Mutating a nanobody against PqqD

A tyrosine side chain projected from a strand of coenzyme PQQ synthesis protein D (PqqD), from Cyanobacteriota, with a valine and a leucine for neighbours. This was the surface on which the starting nanobody was modelled. Every structure and outcome here came from prediction, and none from experiment.

Target sequence: MSLTTTISTNTTVVATPEQVSSDLAGESVILNLKTGMYFGLNEVGASIWNLLQQPRSVKDICDQILDQYEVESDQCEQDVLRLLNELVESDLIEIKDVATA

Starting nanobody: QVQLVESGGGLVQAGGSLRLSCVVSGSISRVLITGWYRQAPGKQRELVAAINAAGEAYYVDSVKGRFTISKDNAKKTVYLQMNSLKPEDTADYFCNLLRYSGYYEEVWGQGTQVTVSS

The two are predicted to dock like this:
């Protein structure tokens, strides 16, 4: 899998409408309605996914994760970008136009 | 060990209705999503409907307004109510679930045949 998508901190992303997710006892999963395939999420991933139910910039996502979890900002950005690239590769999120600051 | 047994399939005339049942043997406390899939002869298996742990139901476009997925946790059963059936709904219908027990596990039933005649 290539991580060639151009997601940066100014990029806006949103969950596609053709999916369903489920949260139970700290575990979360997404079902892609087009492929019938599942994508599992850990606790932080589930928090990110919940934010993606509306359009969010990567910066916005990182800011909210930093407020909720005890992680360093560089590590947070790296982890968020990694998950977002995986979600793009799985056709679970859409990239919107980059917003100007 | 979790097993799924479907029932309720059969022969029905177009415009008719059937209710499929999927009984889960074993614990359902770790089930995240249950779904119904179908496979027509010579075609790939496709998702029809899914219901998550919160009871929220989702449908593919071809069945919206005609099919209803629901669950009864006390009976460990997931249902698919199929109304206004069409010949193109003819297929083997399979229930499927995803559960977590330290790893994600997908479990399939053996299927139940639905045949819709014109």
């Amino acid at each position: 899998m290539s991580l060639t998508t151009t997601i940066s901190t100014n990029t806006t992303v949103v969950a596609t409408p053709e999916q369903v997710s489920s949260d139970l006892a700290g575990e979360s999963v997404i079902l892609n309605l087009k492929t019938g395939m599942y994508f599992g999420l850990n606790e932080v991933g589930a928090s990110i996914w919940n934010l993606l139910q509306q359009p969010r910039s990567v910066k916005d996502i990182c800011d909210q994760i930093l407020d909720q979890y005890e992680v360093e900002s560089d590590q947070c950005e790296q982890d968020v970008l990694r998950l977002l690239n995986e979600l793009v590769e799985s056709d679970l999120i859409e990239i919107k136009d980059v917003a100007t600051a | 060990q979790v097993q799924l047994v479907e029932s309720g399939g059969g022969l029905v005339q177009a415009g008719g209705s059937l209710r499929l049942s999927c009984v889960v043997s074993g614990s359902i406390s770790r089930v995240l999503i249950t779904g119904w899939y179908r496979q027509a002869p010579g075609k790939q298996r496709e998702l029809v409907a899914a219901i998550n742990a919160a009871g929220e139901a989702y449908y593919v476009d071809s069945v919206k307004g005609r099919f209803t997925i629901s669950k009864d946790n006390a009976k460990k059963t997931v249902y698919l109510q199929m109304n206004s059936l069409k010949p193109e709904d003819t297929a083997d219908y399979f229930c499927n679930l995803l559960r977590y027990s330290g790893y994600y596990e997908e479990v399939w039933g053996q299927g139940t045949q639905v045949t819709v005649s014109s």

Numbering is sequential along each chain and follows no antibody scheme. The tyrosine, target Y38, met binder I33, N96, L98 and E106. Nearby, CDR1 and CDR2 made hydrogen bonds to the target strand around S21 and S22, while framework residues Y37 and L47 lay against target G36. Each trial was made on the baseline, meaning the best design up to that point, and was compared with it.

1. Y104E replaced a CDR3 tyrosine that hydrogen-bonded to the backbone of target S28 and L41 and rested on G40. Predicted affinity was essentially unchanged, and the baseline was kept. The glutamate only grazed those residues, which suggested that the tyrosine's hydrogen bonds were dispensable.

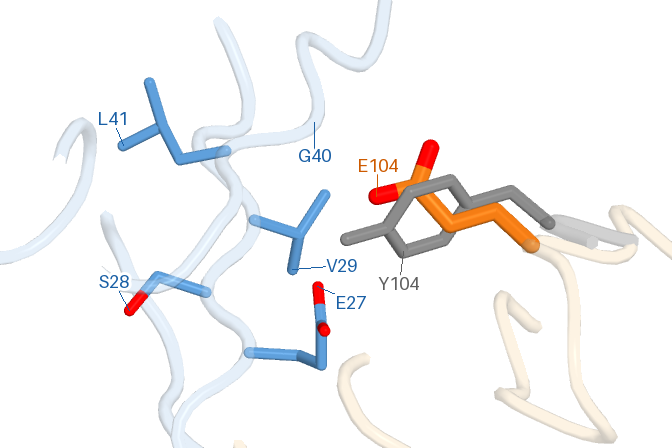
Y104E, with the old side chain in gray, the new one in orange, and target E27, S28, V29, G40 and L41 in blue. In every panel, a dashed line is a polar contact in that particular model; the text goes by what most predictions agree on, which may be fewer bonds.

2. N96L put leucine in place of the CDR3 asparagine that hydrogen-bonded to target Y38. The variant scored level with the baseline and was not adopted. The leucine found no lasting partner. Binder I33 lost contact with target Y38, while binder Y104 gave up its bond to target L41 and settled against V29 and Y38, so losses and gains may have cancelled.

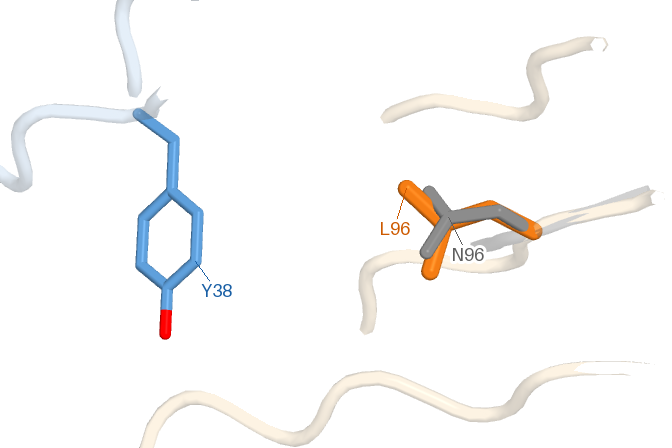
N96L beside target Y38.

3. A50I, Y58L and L98V were made together. In CDR2, A50 had only brushed target L31, and Y58 had lain on target V20 and L33; in CDR3, L98 had touched target V29 and Y38. Predicted affinity fell sharply, and the nanobody could no longer be placed reliably. Crowding at position 50 or loss of the ring at 58 might have been responsible, but the mutations were not tested separately.

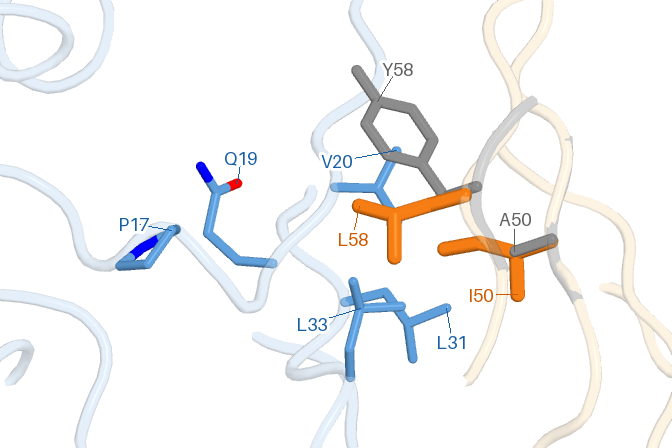
Y58L and A50I laid onto the earlier design's pose, with target P17, Q19, V20, L31 and L33.

4. L97V shortened a CDR3 residue that had no persistent contact with the target. The mutation was predicted to leave binding about the same, so the baseline stood. Valine made no regular contact either, as one would expect for a position outside the interface.

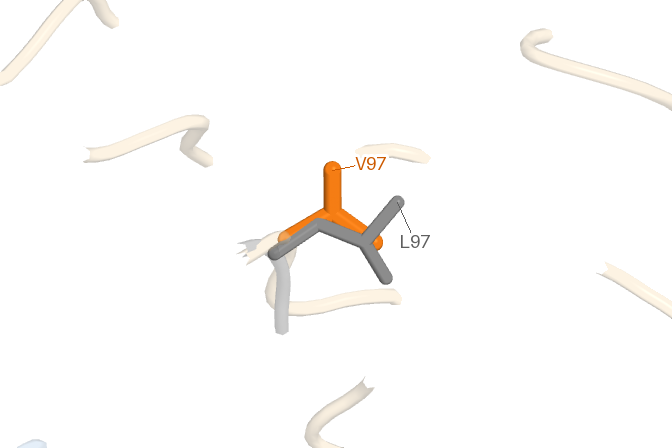
L97V, with no target residue near enough to draw.

5. Y104P exchanged the tyrosine that reached target S28, G40 and L41 for proline. This was predicted to impair binding, and no dependable pose emerged. Since glutamate had been tolerated, the lost hydrogen bonds were an unlikely explanation. Proline's short reach or its constraint on the backbone seemed more plausible.

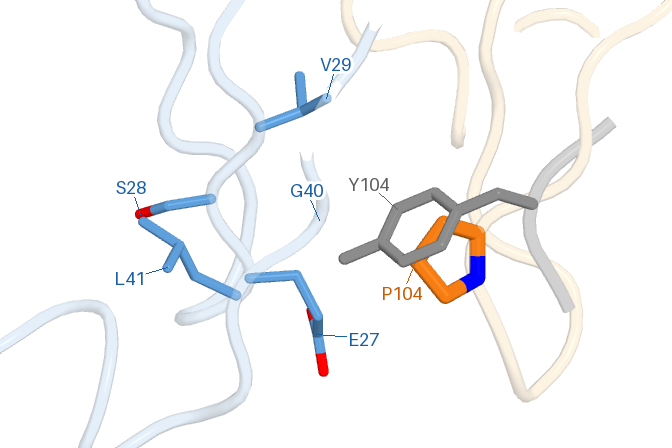
Y104P near target E27, S28, V29, G40 and L41.

6. L32Y, A53V and L98P altered all three CDRs. Binder L32 had lain across target S22, D23, L24, E27 and V29, and binder A53 against target L24, each also hydrogen-bonding through its backbone to S22. Binder L98 had contacted target V29 and Y38. The combination scored far below the baseline and gave no trustworthy complex. Proline may have distorted the base of CDR3, although no single mutation could be blamed.

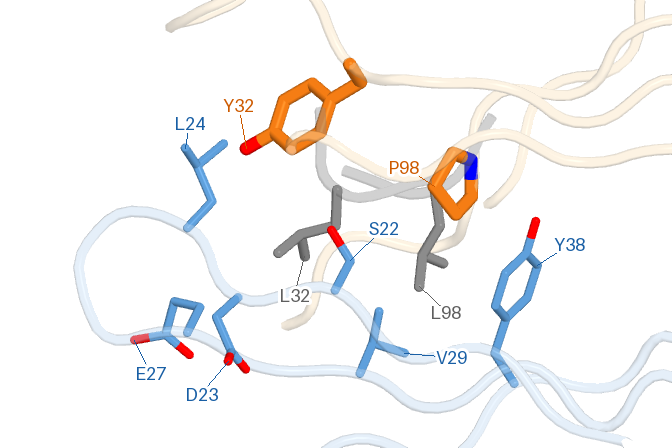
L32Y and L98P laid onto the earlier design's pose, with target S22, D23, L24, E27, V29 and Y38.

7. L32N swapped the CDR1 leucine lying on target S22, D23, L24, E27 and V29 for an amide of similar size. Predicted affinity fell, and the pose became uncertain. The likely cause was polarity, since asparagine is costly to remove from water and would offer little to target L24 and V29.

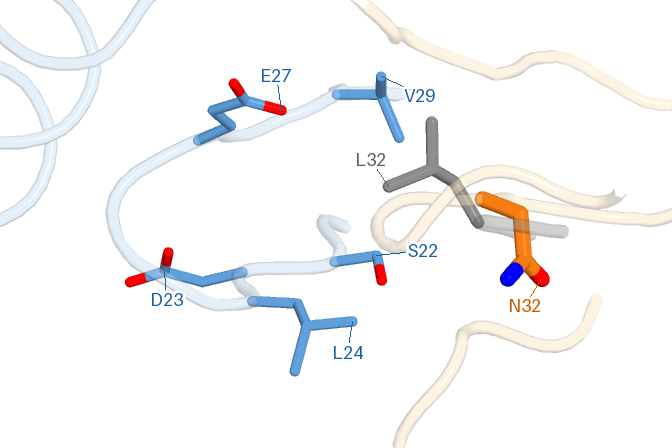
L32N among target S22, D23, L24, E27 and V29.

8. Y104S put a small hydroxyl side chain where tyrosine had contacted target S28, G40 and L41. The serine variant scored below the baseline, with no well-defined placement. Polarity alone could hardly explain this, given the glutamate result, so the position appeared to need some side-chain length.

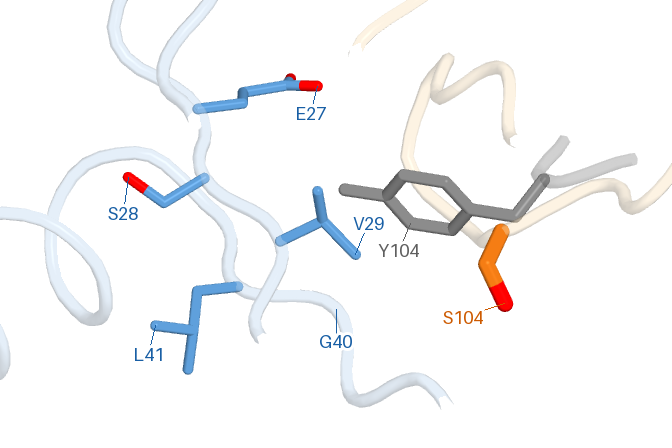
Y104S with target E27, S28, V29, G40 and L41.

9. R30W, I33V and Y104W came as a set. Binder R30 had skimmed target L24, binder I33 had sat among target S22, V29, L31 and Y38, and binder Y104 had met target S28, G40 and L41. Together they were predicted to impair binding severely, leaving no reliable contacts to inspect. Valine may have underfilled its site, or the tryptophans may have fitted poorly, and this trial could not distinguish the two.

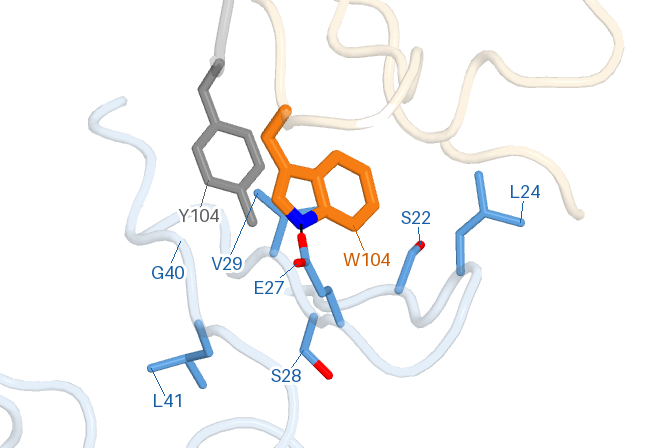
Y104W with target S22, L24, E27, S28, V29, G40 and L41.

10. I33E introduced a carboxylate at the CDR1 position facing target S22, V29, L31 and Y38. Predicted affinity fell steeply, and no convincing arrangement of the two proteins remained. In the original pose, the charge would have been buried against largely nonpolar side chains with no positive partner, which probably accounted for the loss.

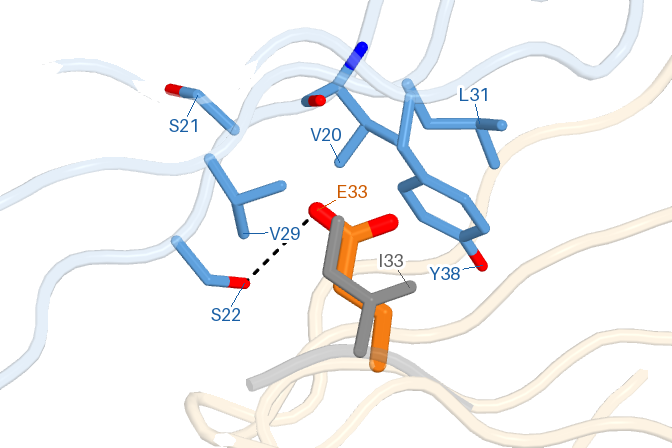
I33E facing target V20, S21, S22, V29, L31 and Y38.

11. L32K placed lysine where leucine had contacted target S22, L24 and V29 and the acidic D23 and E27. It scored far below the baseline, and its position on the target was unresolved. The nearby acids apparently did not compensate for putting a charge over L24 and V29. Together with the asparagine result, this pointed to a hydrophobic role for binder position 32.

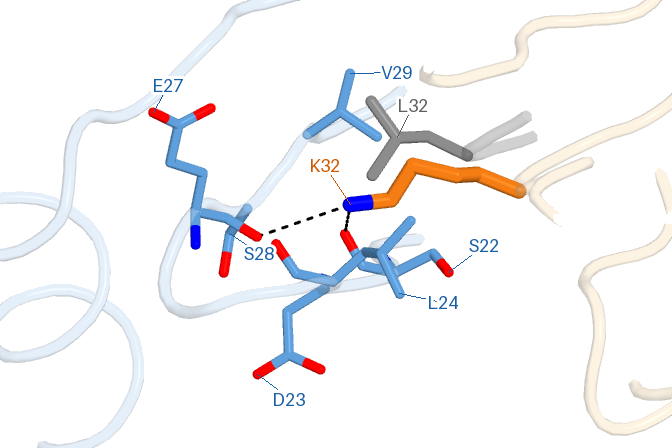
L32K beside target S22, D23, L24, E27, S28 and V29.

12. V31Y, I33R and Y100H were combined. Binder V31 had made glancing contact with target L24, binder I33 had occupied the patch formed by target S22, V29, L31 and Y38, and binder Y100 had leaned on target E27. A large fall in predicted affinity followed, without a credible pose. Arginine on that nonpolar patch was the natural suspect by analogy with I33E, though its effect was not isolated.

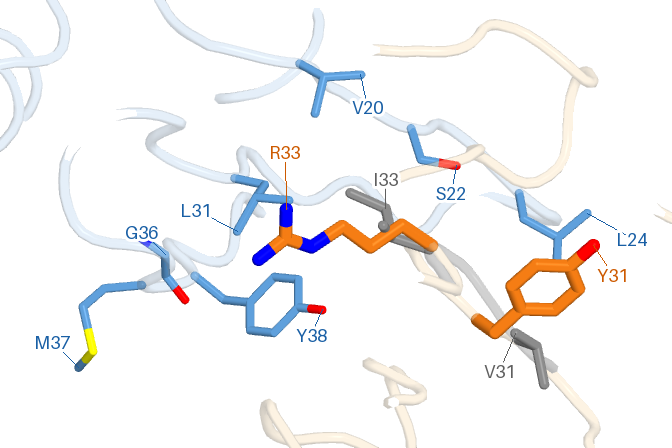
I33R and V31Y laid onto the earlier design's pose, with target V20, S22, L24, L31, G36, M37 and Y38.

13. Y104G removed the side chain that had reached target S28, G40 and L41. Glycine was predicted to impair binding, and the complex was poorly determined. It may have loosened CDR3, but the simplest reading was that glycine, serine and proline were all too short to do what tyrosine or glutamate did here.

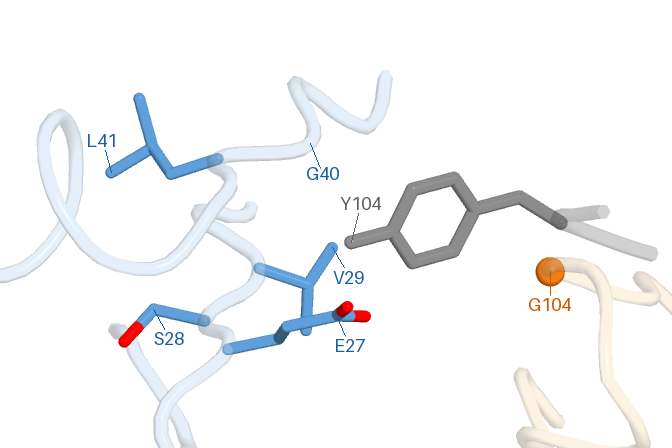
Y104G near target E27, S28, V29, G40 and L41.

14. L32F, I33F and A53V enlarged three side chains around target S22. Besides that serine, binder L32 had touched target D23, L24, E27 and V29, binder I33 had touched target V29, L31 and Y38, and binder A53 had touched target L24. Predicted affinity rose sharply, and this variant became the baseline. F33 kept the isoleucine's partners and extended to target V20 and S21. F32 gained target S28 and lost D23, V53 lost target L24, and both retained their backbone hydrogen bonds to S22. CDR3 also adjusted: N96 lost its bond to target Y38, Y100 left target E27, and Y104 traded its bond to target S28 for contact with V29. Fuller coverage of the nonpolar strand surface probably outweighed those losses, but this trial alone could not apportion the credit.

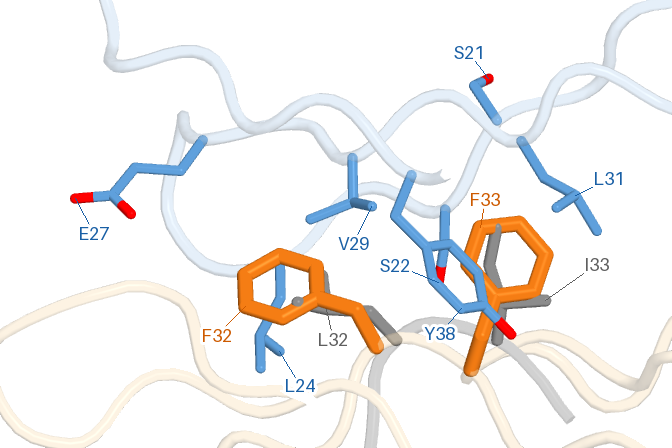
L32F and I33F against target S21, S22, L24, E27, V29, L31 and Y38.

15. F33I reverted only the phenylalanine that spanned target V20, S21, S22, V29, L31 and Y38. The revertant scored far below the new baseline, so F33 stayed. Isoleucine held on to target S22, L31 and Y38 but lost V20, S21 and V29. The return of the bond from binder N96 to target Y38, and of contact between binder Y58 and target L33, did not make up the difference. This isolated F33 as a major contributor in this background, presumably because its broad ring covered a patch too wide for isoleucine.

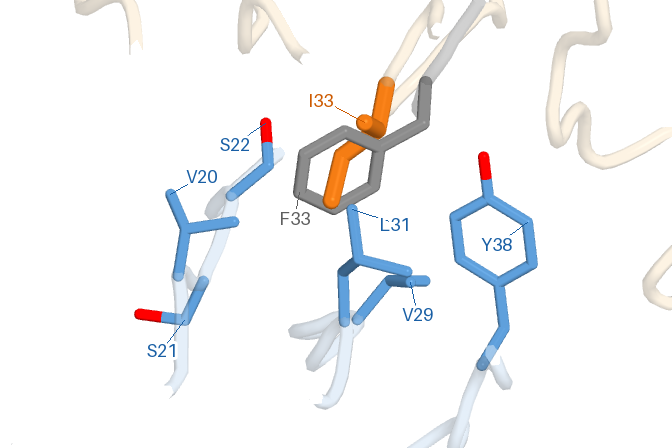
F33I with target V20, S21, S22, V29, L31 and Y38.

16. L98A trimmed the CDR3 leucine that lay against target V29 and Y38. The mutation was predicted to improve binding and was carried forward. Alanine touched only Y38, but binder Y100 now lay on target E27 and V29, and binder F32 picked up target D23. Binder Y104 lost a hydrogen bond to target E27 along with its contacts to V29 and G40. Removing bulk seemed to have made room for Y100 to settle onto the target.

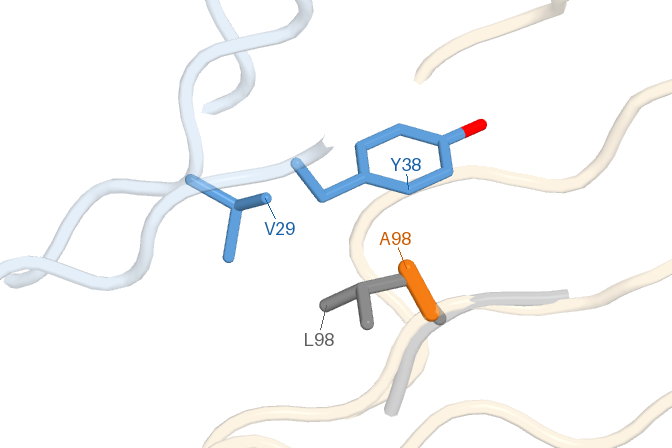
L98A beside target V29 and Y38.

17. F32S replaced the CDR1 ring that covered target S22, D23, L24, E27, S28 and V29. Predicted affinity fell, and phenylalanine was retained. Serine preserved the backbone bond to S22 but otherwise touched only V29. In CDR2, N52 and V53 lost their hold on target S21 and S22, while binder G102 gained a backbone bond to target E27. A large nonpolar residue at position 32 therefore appeared both to cover the target and to help seat the neighbouring loop.

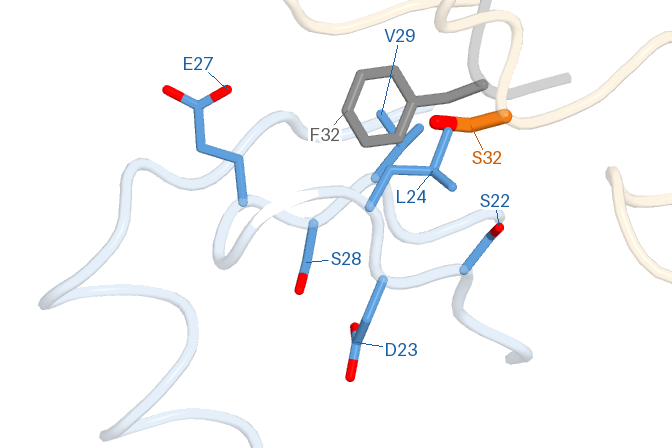
F32S among target S22, D23, L24, E27, S28 and V29.

18. Y100R changed a CDR3 tyrosine that by now lay along target E27, V29, G40, L41 and N42 and hydrogen-bonded to the N42 backbone. Predicted affinity held about steady, and the baseline kept its tyrosine. Arginine stayed on E27 and V29 and formed a salt bridge with E27, but gave up the stretch from G40 to N42. Binder N96 regained target Y38, while binder Y104 shifted from Y38 to target V29. The new interactions seemed roughly to repay those lost.

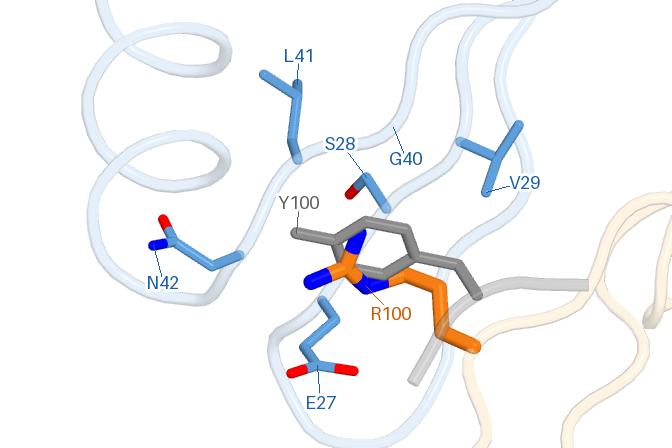
Y100R with target E27, S28, V29, G40, L41 and N42.

19. Y104L substituted leucine for a tyrosine whose only remaining partner was target Y38. The variant scored above the baseline and replaced it. Leucine contacted both target V29 and Y38. With the tyrosine's hydrogen bonds already gone, a branched hydrocarbon probably suited this nonpolar spot better, while supplying the reach that the short replacements had lacked.

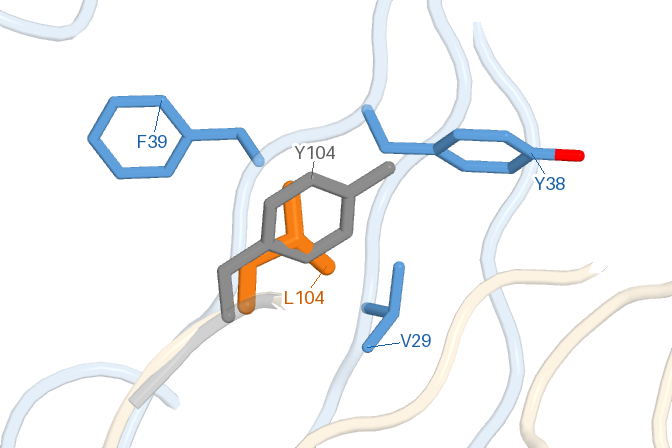
Y104L against target V29, Y38 and F39.

The best design overall came from trial 19 and carried L32F, I33F, A53V, L98A and Y104L. It scored far above the starting nanobody, and its interface was predicted with confidence.

Final nanobody: QVQLVESGGGLVQAGGSLRLSCVVSGSISRVFFTGWYRQAPGKQRELVAAINVAGEAYYVDSVKGRFTISKDNAKKTVYLQMNSLKPEDTADYFCNLARYSGYLEEVWGQGTQVTVSS

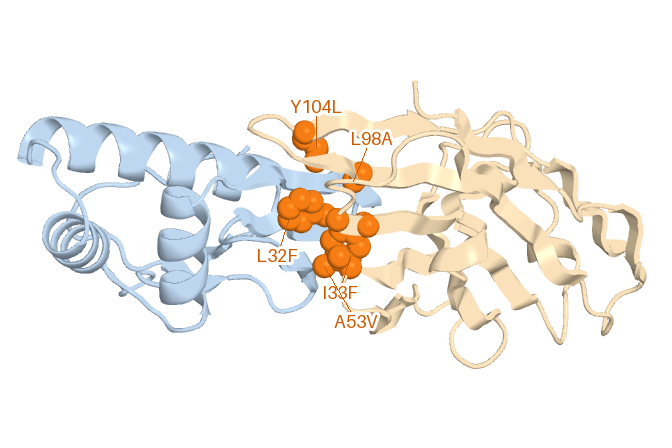
The whole final complex, with the target in pale blue, the binder in pale orange, and side chains that differ from the start as orange spheres.

What the predictions favored on PqqD was broad hydrophobic coverage of the strand surface around target V29, L31 and Y38, chiefly by CDR1. The clearest preference was for phenylalanine at binder position 33, reaching across to target V20 and S21. Position 32 called for a large nonpolar side chain over target L24 and V29, although neither L32F nor A53V was shown to help on its own. Around this core, binder F32, N52 and V53 hydrogen-bonded to the target strand at S21 and S22, framework Y37 and L47 covered target G36, and binder R30 formed a salt bridge with target E27.

In CDR3, the predictions favored fit over bulk: a small alanine at 98, leucine at 104 against target V29 and Y38, and either tyrosine or arginine at 100 beside target E27. The hydrogen bonds made by binder N96 and Y104 could be lost at little predicted cost. The things to avoid were charge at 32 or 33, small polar residues at 32, a return to isoleucine at 33, and glycine, serine or proline at 104.